# Fitting a minibinder to a sheet of alanines and arginines

A phenylalanine ring lies amid small alanines and long, charged arginines on the strands of our target, the alanine, arginine and proline rich protein from Nocardia.

Target sequence: MRAVAGAELRRSGEARGDQHSGPVRPGGVAVPAAPGDAVAQFAERSLRLILEVVDGRRPLGQLRAVAEPTVLAAVDTLARTAARERRLGTATLVSVRTSWTGDGAEVFAGYERGPRRFAIAARLVEQRGRWRVSAVRMR

Starting minibinder, 90 residues: MVKIRFRLPNGTKDFEFDATPDVVEDMLDVIFFNKREQYYKRRAAGLVPPGPFILLLWVTDESGTVSAPLSDEEDLERFKERVRELLARR

The predicted pose of the binder on its target:
């Protein structure tokens, strides 16, 4: 289910169609959410691209399609200062959580390099049907 | 495993996720600064009412829960000290 299918609904207030069709574990069951699928896929893809740039495996310019200029500058700085961390291993994205906020989305994720774990928070915006990363912080 | 939960200013939704103890403070930093930057940008654009940034934060492990409203870096650092004490009881 792509997010486009549910784009007109800013908020699911009352029950919309069928609720749960069967038992679903609270807080963690992956039930496809119409507007969240596309933004969650974008979040994972864009953060993976960002990590590849930080690792020196992808040119910075390739982020222009997915990120605002302030994010490009932040990633450029991270890439230039990450040499020591790169010795720990390739960054692998883990535990991506995306929460739609009506006018954008909040993203929380981690990544690993070997045994070390790191944190990401990001913000996504949608403009003219296109998602872009508008803020990112990594530690 | 540690649970981190927060609520945005004027928000009714909690955001919750698990983190390993070794990344908890880094996660608190990225949440606080990311959300504060977002809040003041939205305020300047007229998208939220005037007022100070206040982030409600909870951190929970097997020992208990610490929580606080955070508005600035001093609040964040004091909260991180309480989190360190909580996690050190393990």
């Amino acid at each position: 289910m792509r997010a486009v299918a549910g784009a007109e609904l800013r908020r699911s207030g009352e029950a919309r169609g069928d609720q749960h069709s069967g038992p679903v574990r609270p807080g963690g069951v992956a039930v496809p959410a119409a507007p969240g699928d596309a933004v969650a896929q974008f979040a994972e893809r864009s953060l993976r691209l960002i990590l590849e740039v930080v690792d020196g495996r992808r040119p910075l310019g390739q982020l222009r399609a997915v990120a605002e200029p302030t994010v490009l500058a932040a990633v450029d700085t991270l890439a230039r200062t990450a040499a020591r961390e790169r010795r720990l291993g390739t960054a692998t994205l883990v535990s991506v959580r995306t929460s739609w906020t009506g006018d954008g989305a909040e993203v929380f994720a981690g990544y690993e390099r070997g045994p070390r774990r790191f944190a990401i928070a990001a913000r996504l915006v949608e403009q003219r049907g296109r998602w872009r990363v508008s803020a990112v912080r990594m530690r | 495993m540690v649970k981190i939960r927060f609520r945005l200013p004027n928000g009714t939704k909690d955001f919750e996720f698990d983190a390993t103890p070794d990344v908890v403070e880094d996660m608190l930093d990225v949440i606080f600064f990311n959300k504060r930057e977002q809040y003041y940008k939205r305020r300047a654009a007229g998208l939220v009412p005037p007022g100070p940034f206040i982030l409600l934060l909870w951190v929970t492990d097997e020992s208990g829960t610490v929580s606080a409203p955070l508005s600035d870096e001093e609040d964040l650092e004091r909260f991180k000290e309480r989190v360190r004490e909580l996690l050190a009881r393990r």

All structures and changes in binding described here come from computer prediction, not laboratory measurement. Each candidate makes one or more swaps in the baseline, the best design so far, and is compared with it.

## The binder's first helix

What happens when V30F puts a large aromatic ring on the first helix?

Prediction: Binding is weaker. Neither the starting design nor this candidate can be placed reliably on the target, so contacts cannot say why valine does better.

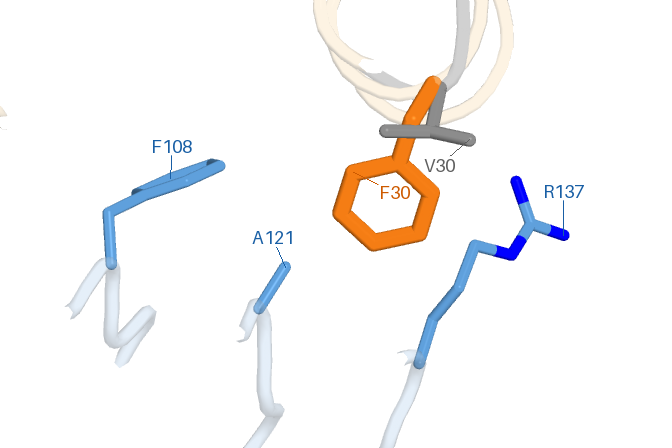
V30F near target F108, A121 and R137, with the old binder laid onto the new pose; the old side chain is gray, the new one orange and the target's residues blue. Each close-up shows one of several predicted models, with close polar atoms joined by dashes; the description keeps to bonds found in a majority of the models.

What about K41I, farther along the helix?

Prediction: Trading flexible, positive lysine for branched, nonpolar isoleucine weakens binding. The binder's position stays uncertain, and so does the cause.

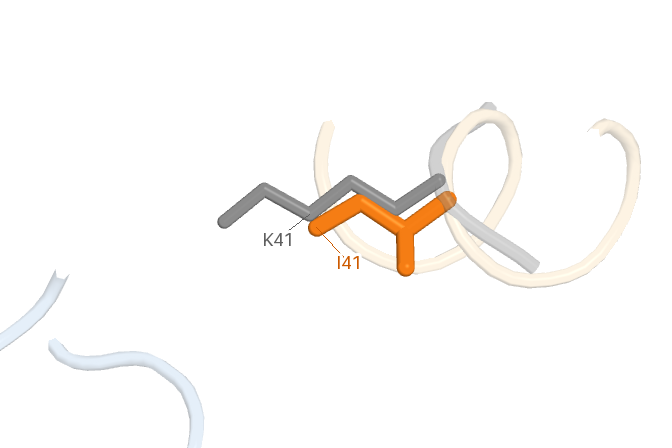
K41I, with the old binder laid onto the new pose and no target residue close enough to draw.

How does the opposite kind of swap on this helix, F33K, fare?

Prediction: Binding is weaker here too. A hydrophobic ring gives way to a charge, but there is no dependable complex to interpret.

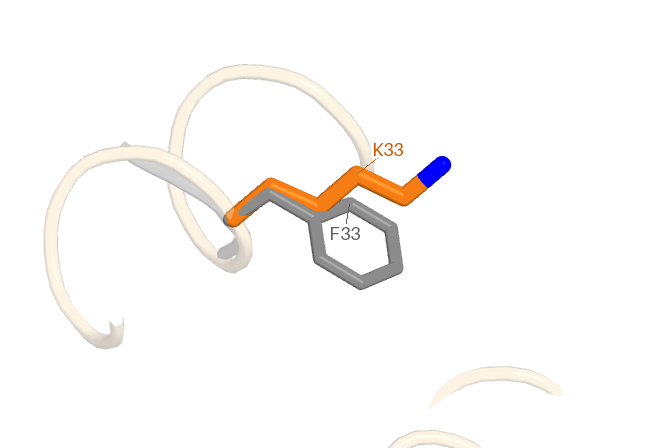
F33K, with the old binder overlaid on the new pose and no target residue within drawing range.

And if R42M removes a charge from the helix while keeping a long side chain?

Prediction: The candidate binds more weakly, again without a settled pose to explain it. The starting design remains the baseline.

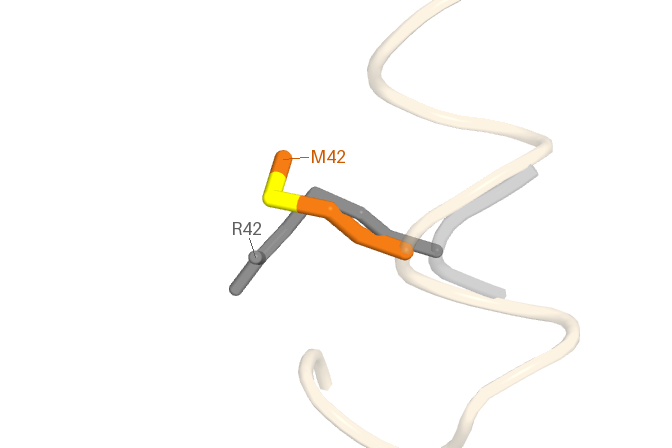
R42M, with the old binder overlaid on the new pose and no target residue near enough to show.

## The binder's strands and the start of the helix

What does F17L do on the second strand?

Prediction: Binding is much stronger, and the swap is carried forward. The binder now takes a definite position, with its L17 against target F108. Both side chains are hydrophobic, so the smaller leucine may simply fit beside the target's ring more easily.

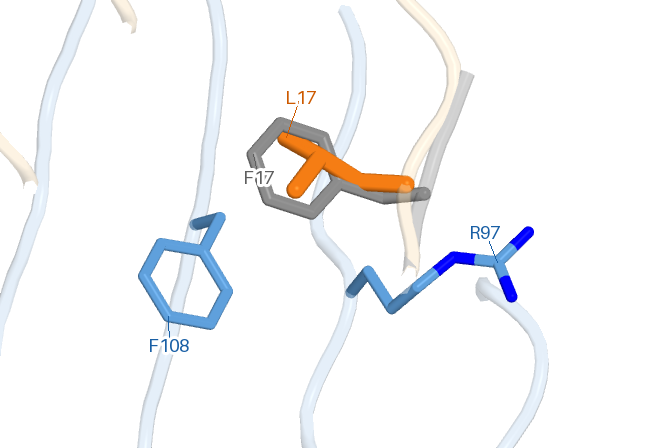
F17L beside target R97 and F108, with the old binder laid onto the new pose.

What follows from R5L/W58Q, on the first and third strands?

Prediction: Binding weakens, and the pose becomes uncertain. Neither binder R5 nor W58 touches the target consistently in the baseline, so lost contacts do not explain this. An effect on the binder's own fold is possible.

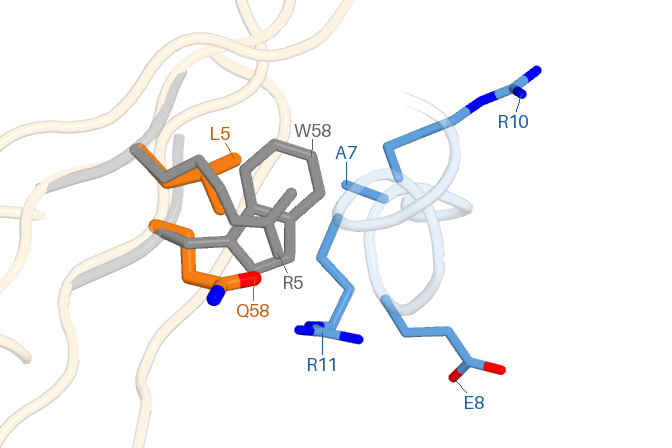
R5L/W58Q laid onto the earlier pose, with target A7, E8, R10 and R11.

Suppose V23D puts an acid near the start of the helix?

Prediction: Binding is much weaker. Binder V23 rests against target R117, F118 and A119, whereas the candidate has no reliable placement. In this baseline, aspartate may pay the cost of shedding water without finding a well-placed partner for its charge.

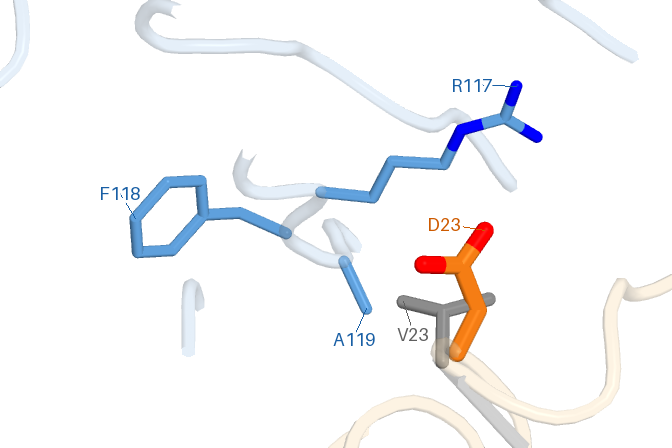
V23D laid onto the earlier pose, with target R117, F118 and A119.

How does R7D/W58Y, another pair on the first and third strands, compare?

Prediction: It binds far more weakly and loses its defined pose. One swap reverses a charge and the other shrinks a ring, but neither original residue has a steady target contact. The interface offers no explanation.

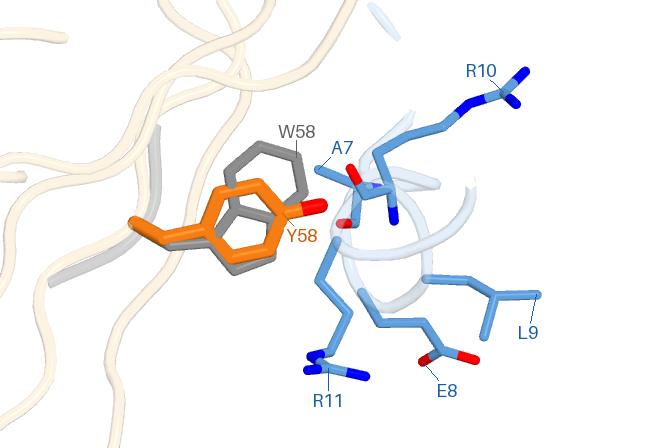
W58Y laid onto the earlier pose, with target A7, E8, L9, R10 and R11.

## The middle of the target's sheet and its flanks

What changes when N34H brings a polar ring to the middle of the helix?

Prediction: Binding becomes much stronger, and N34H joins F17L in the baseline. Binder N34 lies against target A121 and R137; H34 hydrogen-bonds to E106 and contacts F108, A121, A122 and R123. Histidine plausibly suits this mixed patch because it can cover nonpolar surface while satisfying an acid. As the pose shifts, binder F15 leaves target T101 for R97, and binder R42 approaches the like charge of target R123.

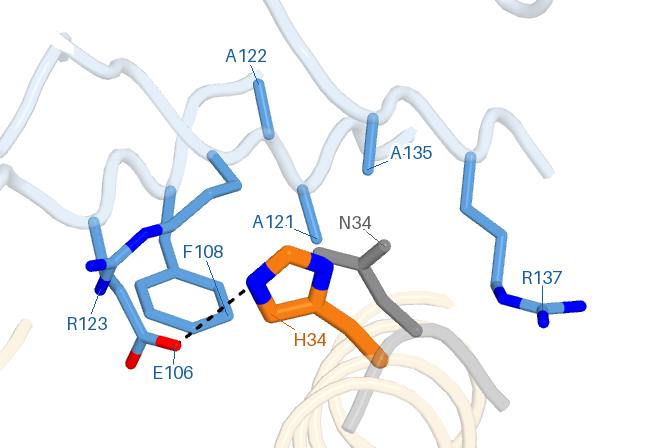
N34H among target E106, F108, A121, A122, R123 and R137.

What if D26L replaces an acid earlier in the helix with a hydrophobic side chain?

Prediction: Binding is about the same, so the baseline stands. Binder D26 touches target R139, and leucine adds R117 and F118. But the pose moves, and binder V30 loses target R137 and M138, so gains and losses may cancel.

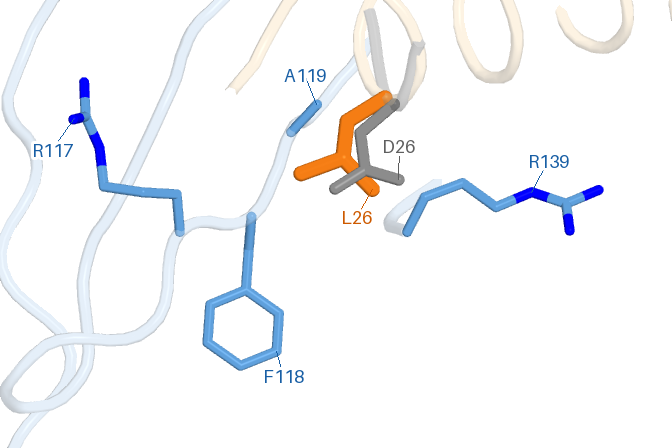
D26L near target R117, F118, A119 and R139, with the old binder laid onto the new pose.

Where does F15Y/V23L lead, enlarging one side chain on the second strand and one on the helix?

Prediction: Binding is essentially unchanged, and neither swap is kept. Binder Y15 retains target S99 and E106 but gives up R97 and F108, while binder L23 adds target A119 to R117 and F118. In the shifted pose, binder Q38 also hydrogen-bonds to target E106. The swaps could each be neutral or could offset one another.

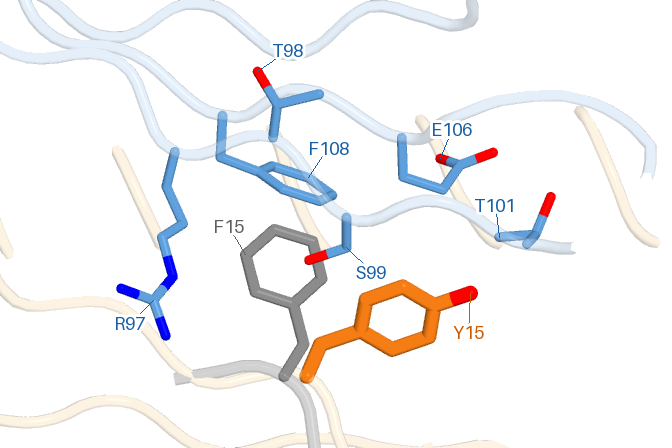
F15Y with target R97, S99, E106 and F108.

What is the effect of V30M/H34G, one helical turn apart?

Prediction: Binding is far weaker, with no trustworthy pose. In the baseline, binder V30 nestles against target A119 to A121 and R137 to R139, where methionine may be too long. Glycine removes the ring and hydrogen bond of binder H34 and tends to loosen helices. Either swap could be responsible.

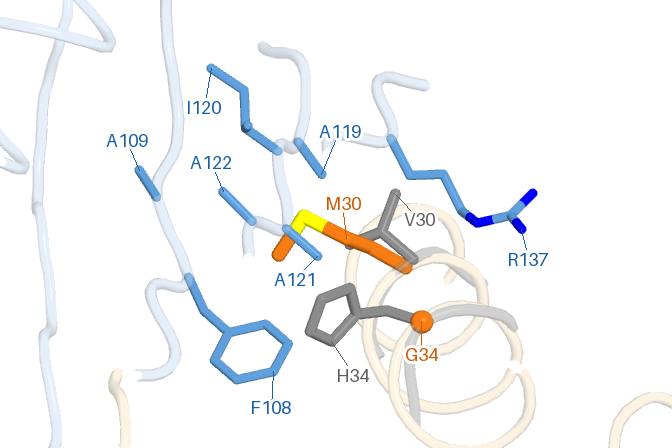
V30M/H34G laid onto the earlier pose, with target F108, A119, I120, A121 and R137.

Does branching matter when M27I changes the shape of a hydrophobic helix residue?

Prediction: Isoleucine gives weaker binding. It keeps methionine's contact with target A119 and adds F118, and the shifted binder gains a salt bridge from its D18 to target R117. However, binder D29 loses its salt bridge to target R139, and binder V23 leaves R117. New contacts need not repay those they displace, though the balance here is unclear.

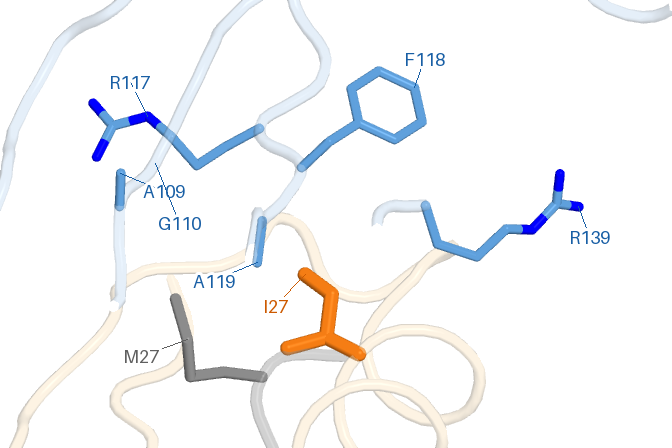
M27I with target A109, R117, F118, A119 and R139.

What comes of F15G/H34K, which alters the second strand and the helix together?

Prediction: Much weaker binding, and an unresolved pose. Glycine removes the binder ring that covers target R97, S99, E106 and F108. Lysine could in principle pair with target E106, but it lacks histidine's flat face. Both swaps probably sacrifice packing, in shares that cannot be separated.

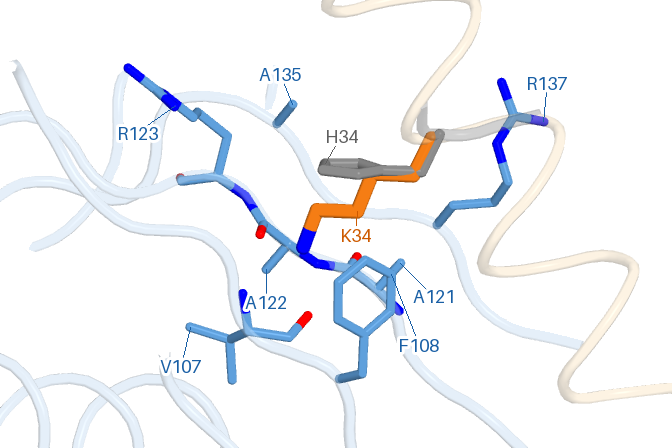
H34K laid onto the earlier pose, with target F108, A121, R123 and R137.

How about L17W/R42Y, with aromatic rings on the second strand and late in the helix?

Prediction: This pair weakens binding. Binder W17 keeps target F108 but exchanges R97 for A109. Binder R42 forms a salt bridge with target D103, whereas Y42 only grazes D103 and R123. Losing that bridge may outweigh relief from R123's like charge, or the bulky tryptophan may displace the binder.

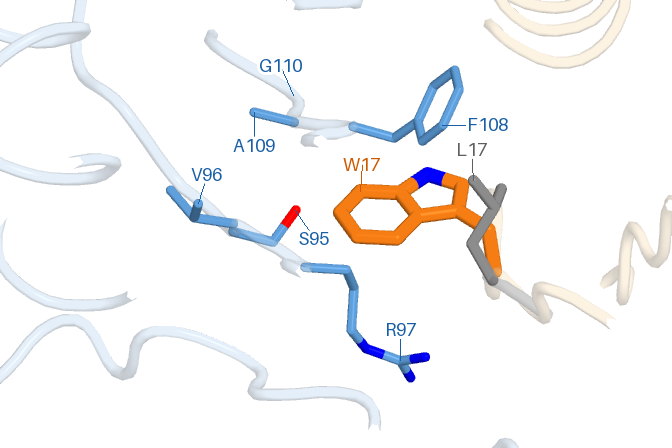
L17W near target R97, F108 and A109, with the old binder laid onto the new pose.

What does a larger polar ring do at mid-helix in H34Y?

Prediction: Binding holds about level, and histidine stays. Despite a shift in pose, tyrosine also hydrogen-bonds to target E106 and contacts F108, A121, A122 and R123. This suggests that the useful feature is a ring that can donate a hydrogen bond.

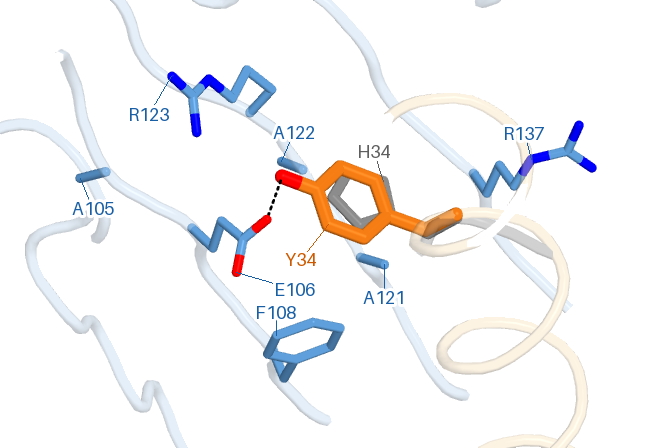
H34Y among target E106, F108, A121, A122 and R123.

## The charged rim of the site

What happens with D22Y/M27R, in the early turns of the helix?

Prediction: Binding is much weaker, and the binder's placement becomes doubtful. Tyrosine cannot keep the salt bridge from binder D22 to target R117. Arginine replaces a nonpolar contact with target A119 by a positive charge near the target's own arginines. Both are plausible costs, and neither is tested alone.

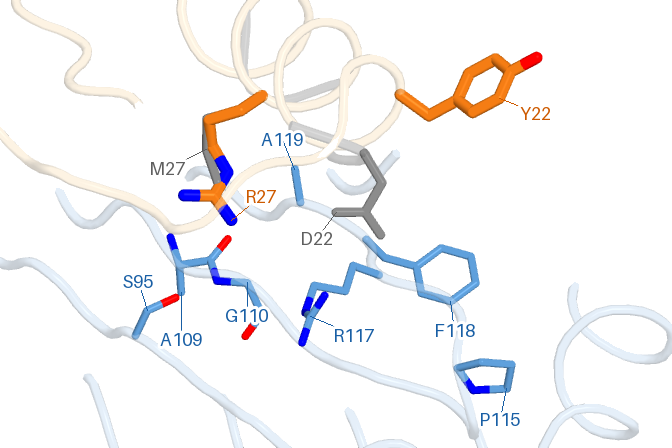
D22Y/M27R laid onto the earlier pose, with target P115, R117, F118 and A119.

How does Q38K, a new positive charge later in the helix, play out?

Prediction: The candidate binds far more weakly. Neutral binder Q38 lies against target R123; lysine makes a salt bridge with E106 but also sits near R123's positive charge. The pose shifts, separating binder F15 from target E106 and binder V30 from target M138. Repulsion and lost packing seem to outweigh the new bridge.

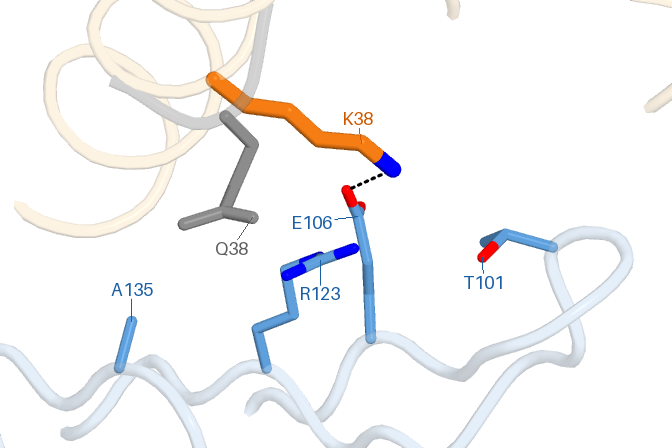
Q38K with target T101, E106, R123 and A135.

What does V23D/K35S do, adding an acid early in the helix and removing a base from its middle?

Prediction: Binding is stronger, and both swaps are kept. Binder V23 touches target R117 and F118; D23 lies against R116 and R117, forming a salt bridge with the former and a hydrogen bond to the latter's backbone. Binder S35 gives up lysine's salt bridge with target E106 and only brushes F108. As the pose adjusts, binder L8 reaches target E106 and F108, binder F15 trades target E106 for T98, and binder D29 loses target R139.

Recall that V23D alone greatly weakens predicted binding in the baseline that lacks N34H. That swap, K35S or both may allow a pose in which aspartate finds its partners, but no candidate separates these possibilities.

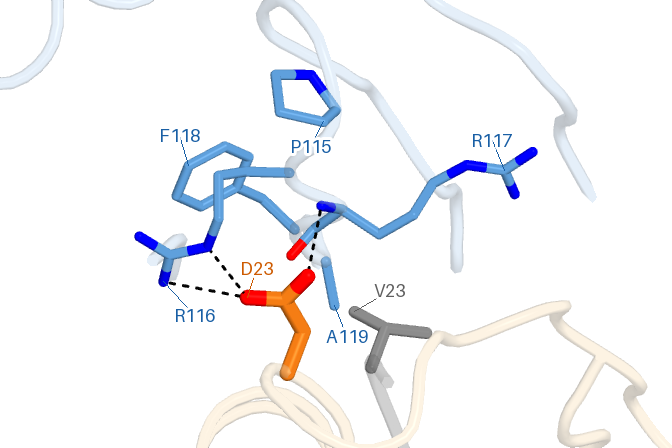
V23D with target P115, R116, R117, F118 and A119.

## The whole interface

The best design overall is F17L/V23D/N34H/K35S. Its interface is modelled with confidence, and its predicted binding is much stronger than the starting design's.

Final sequence: MVKIRFRLPNGTKDFELDATPDDVEDMLDVIFFHSREQYYKRRAAGLVPPGPFILLLWVTDESGTVSAPLSDEEDLERFKERVRELLARR

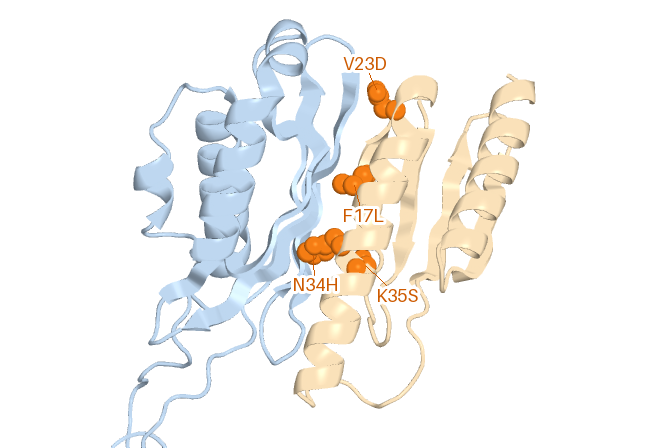
The whole final complex, with the target pale blue, the binder pale orange and the side chains that differ from the start as orange spheres.

So what does this target want? The predictions favor a binder that surrounds target F108 and the nearby sheet with hydrophobic side chains, here binder F6, L8, F15, L17 and I31. The clearest single-swap evidence supports leucine over phenylalanine at binder position 17, and a hydrogen-bonding ring, histidine or tyrosine, at position 34 facing target E106. Binder M27 and V30 cover the patch around target A119, with methionine preferred to isoleucine at 27 and compact valine unbeaten at 30.

Around the rim, the favored design sets acids against arginines: binder D23, D26 and E37 pair with target R116, R139 and R137, respectively. Leucine does about as well at 26, and aspartate at 23 is favored only in the company of H34 and S35. Farther along, binder Q38 stays neutral beside target R123, and binder R42 reaches target D103.

The predictions argue against lysine at binder position 38 and, less directly, against glycine at 15 or 34 and added positive charge at 27 or 34. They also counsel care with binder R5, R7 and W58, where paired swaps weaken predicted binding even though these residues make no steady contact with the target.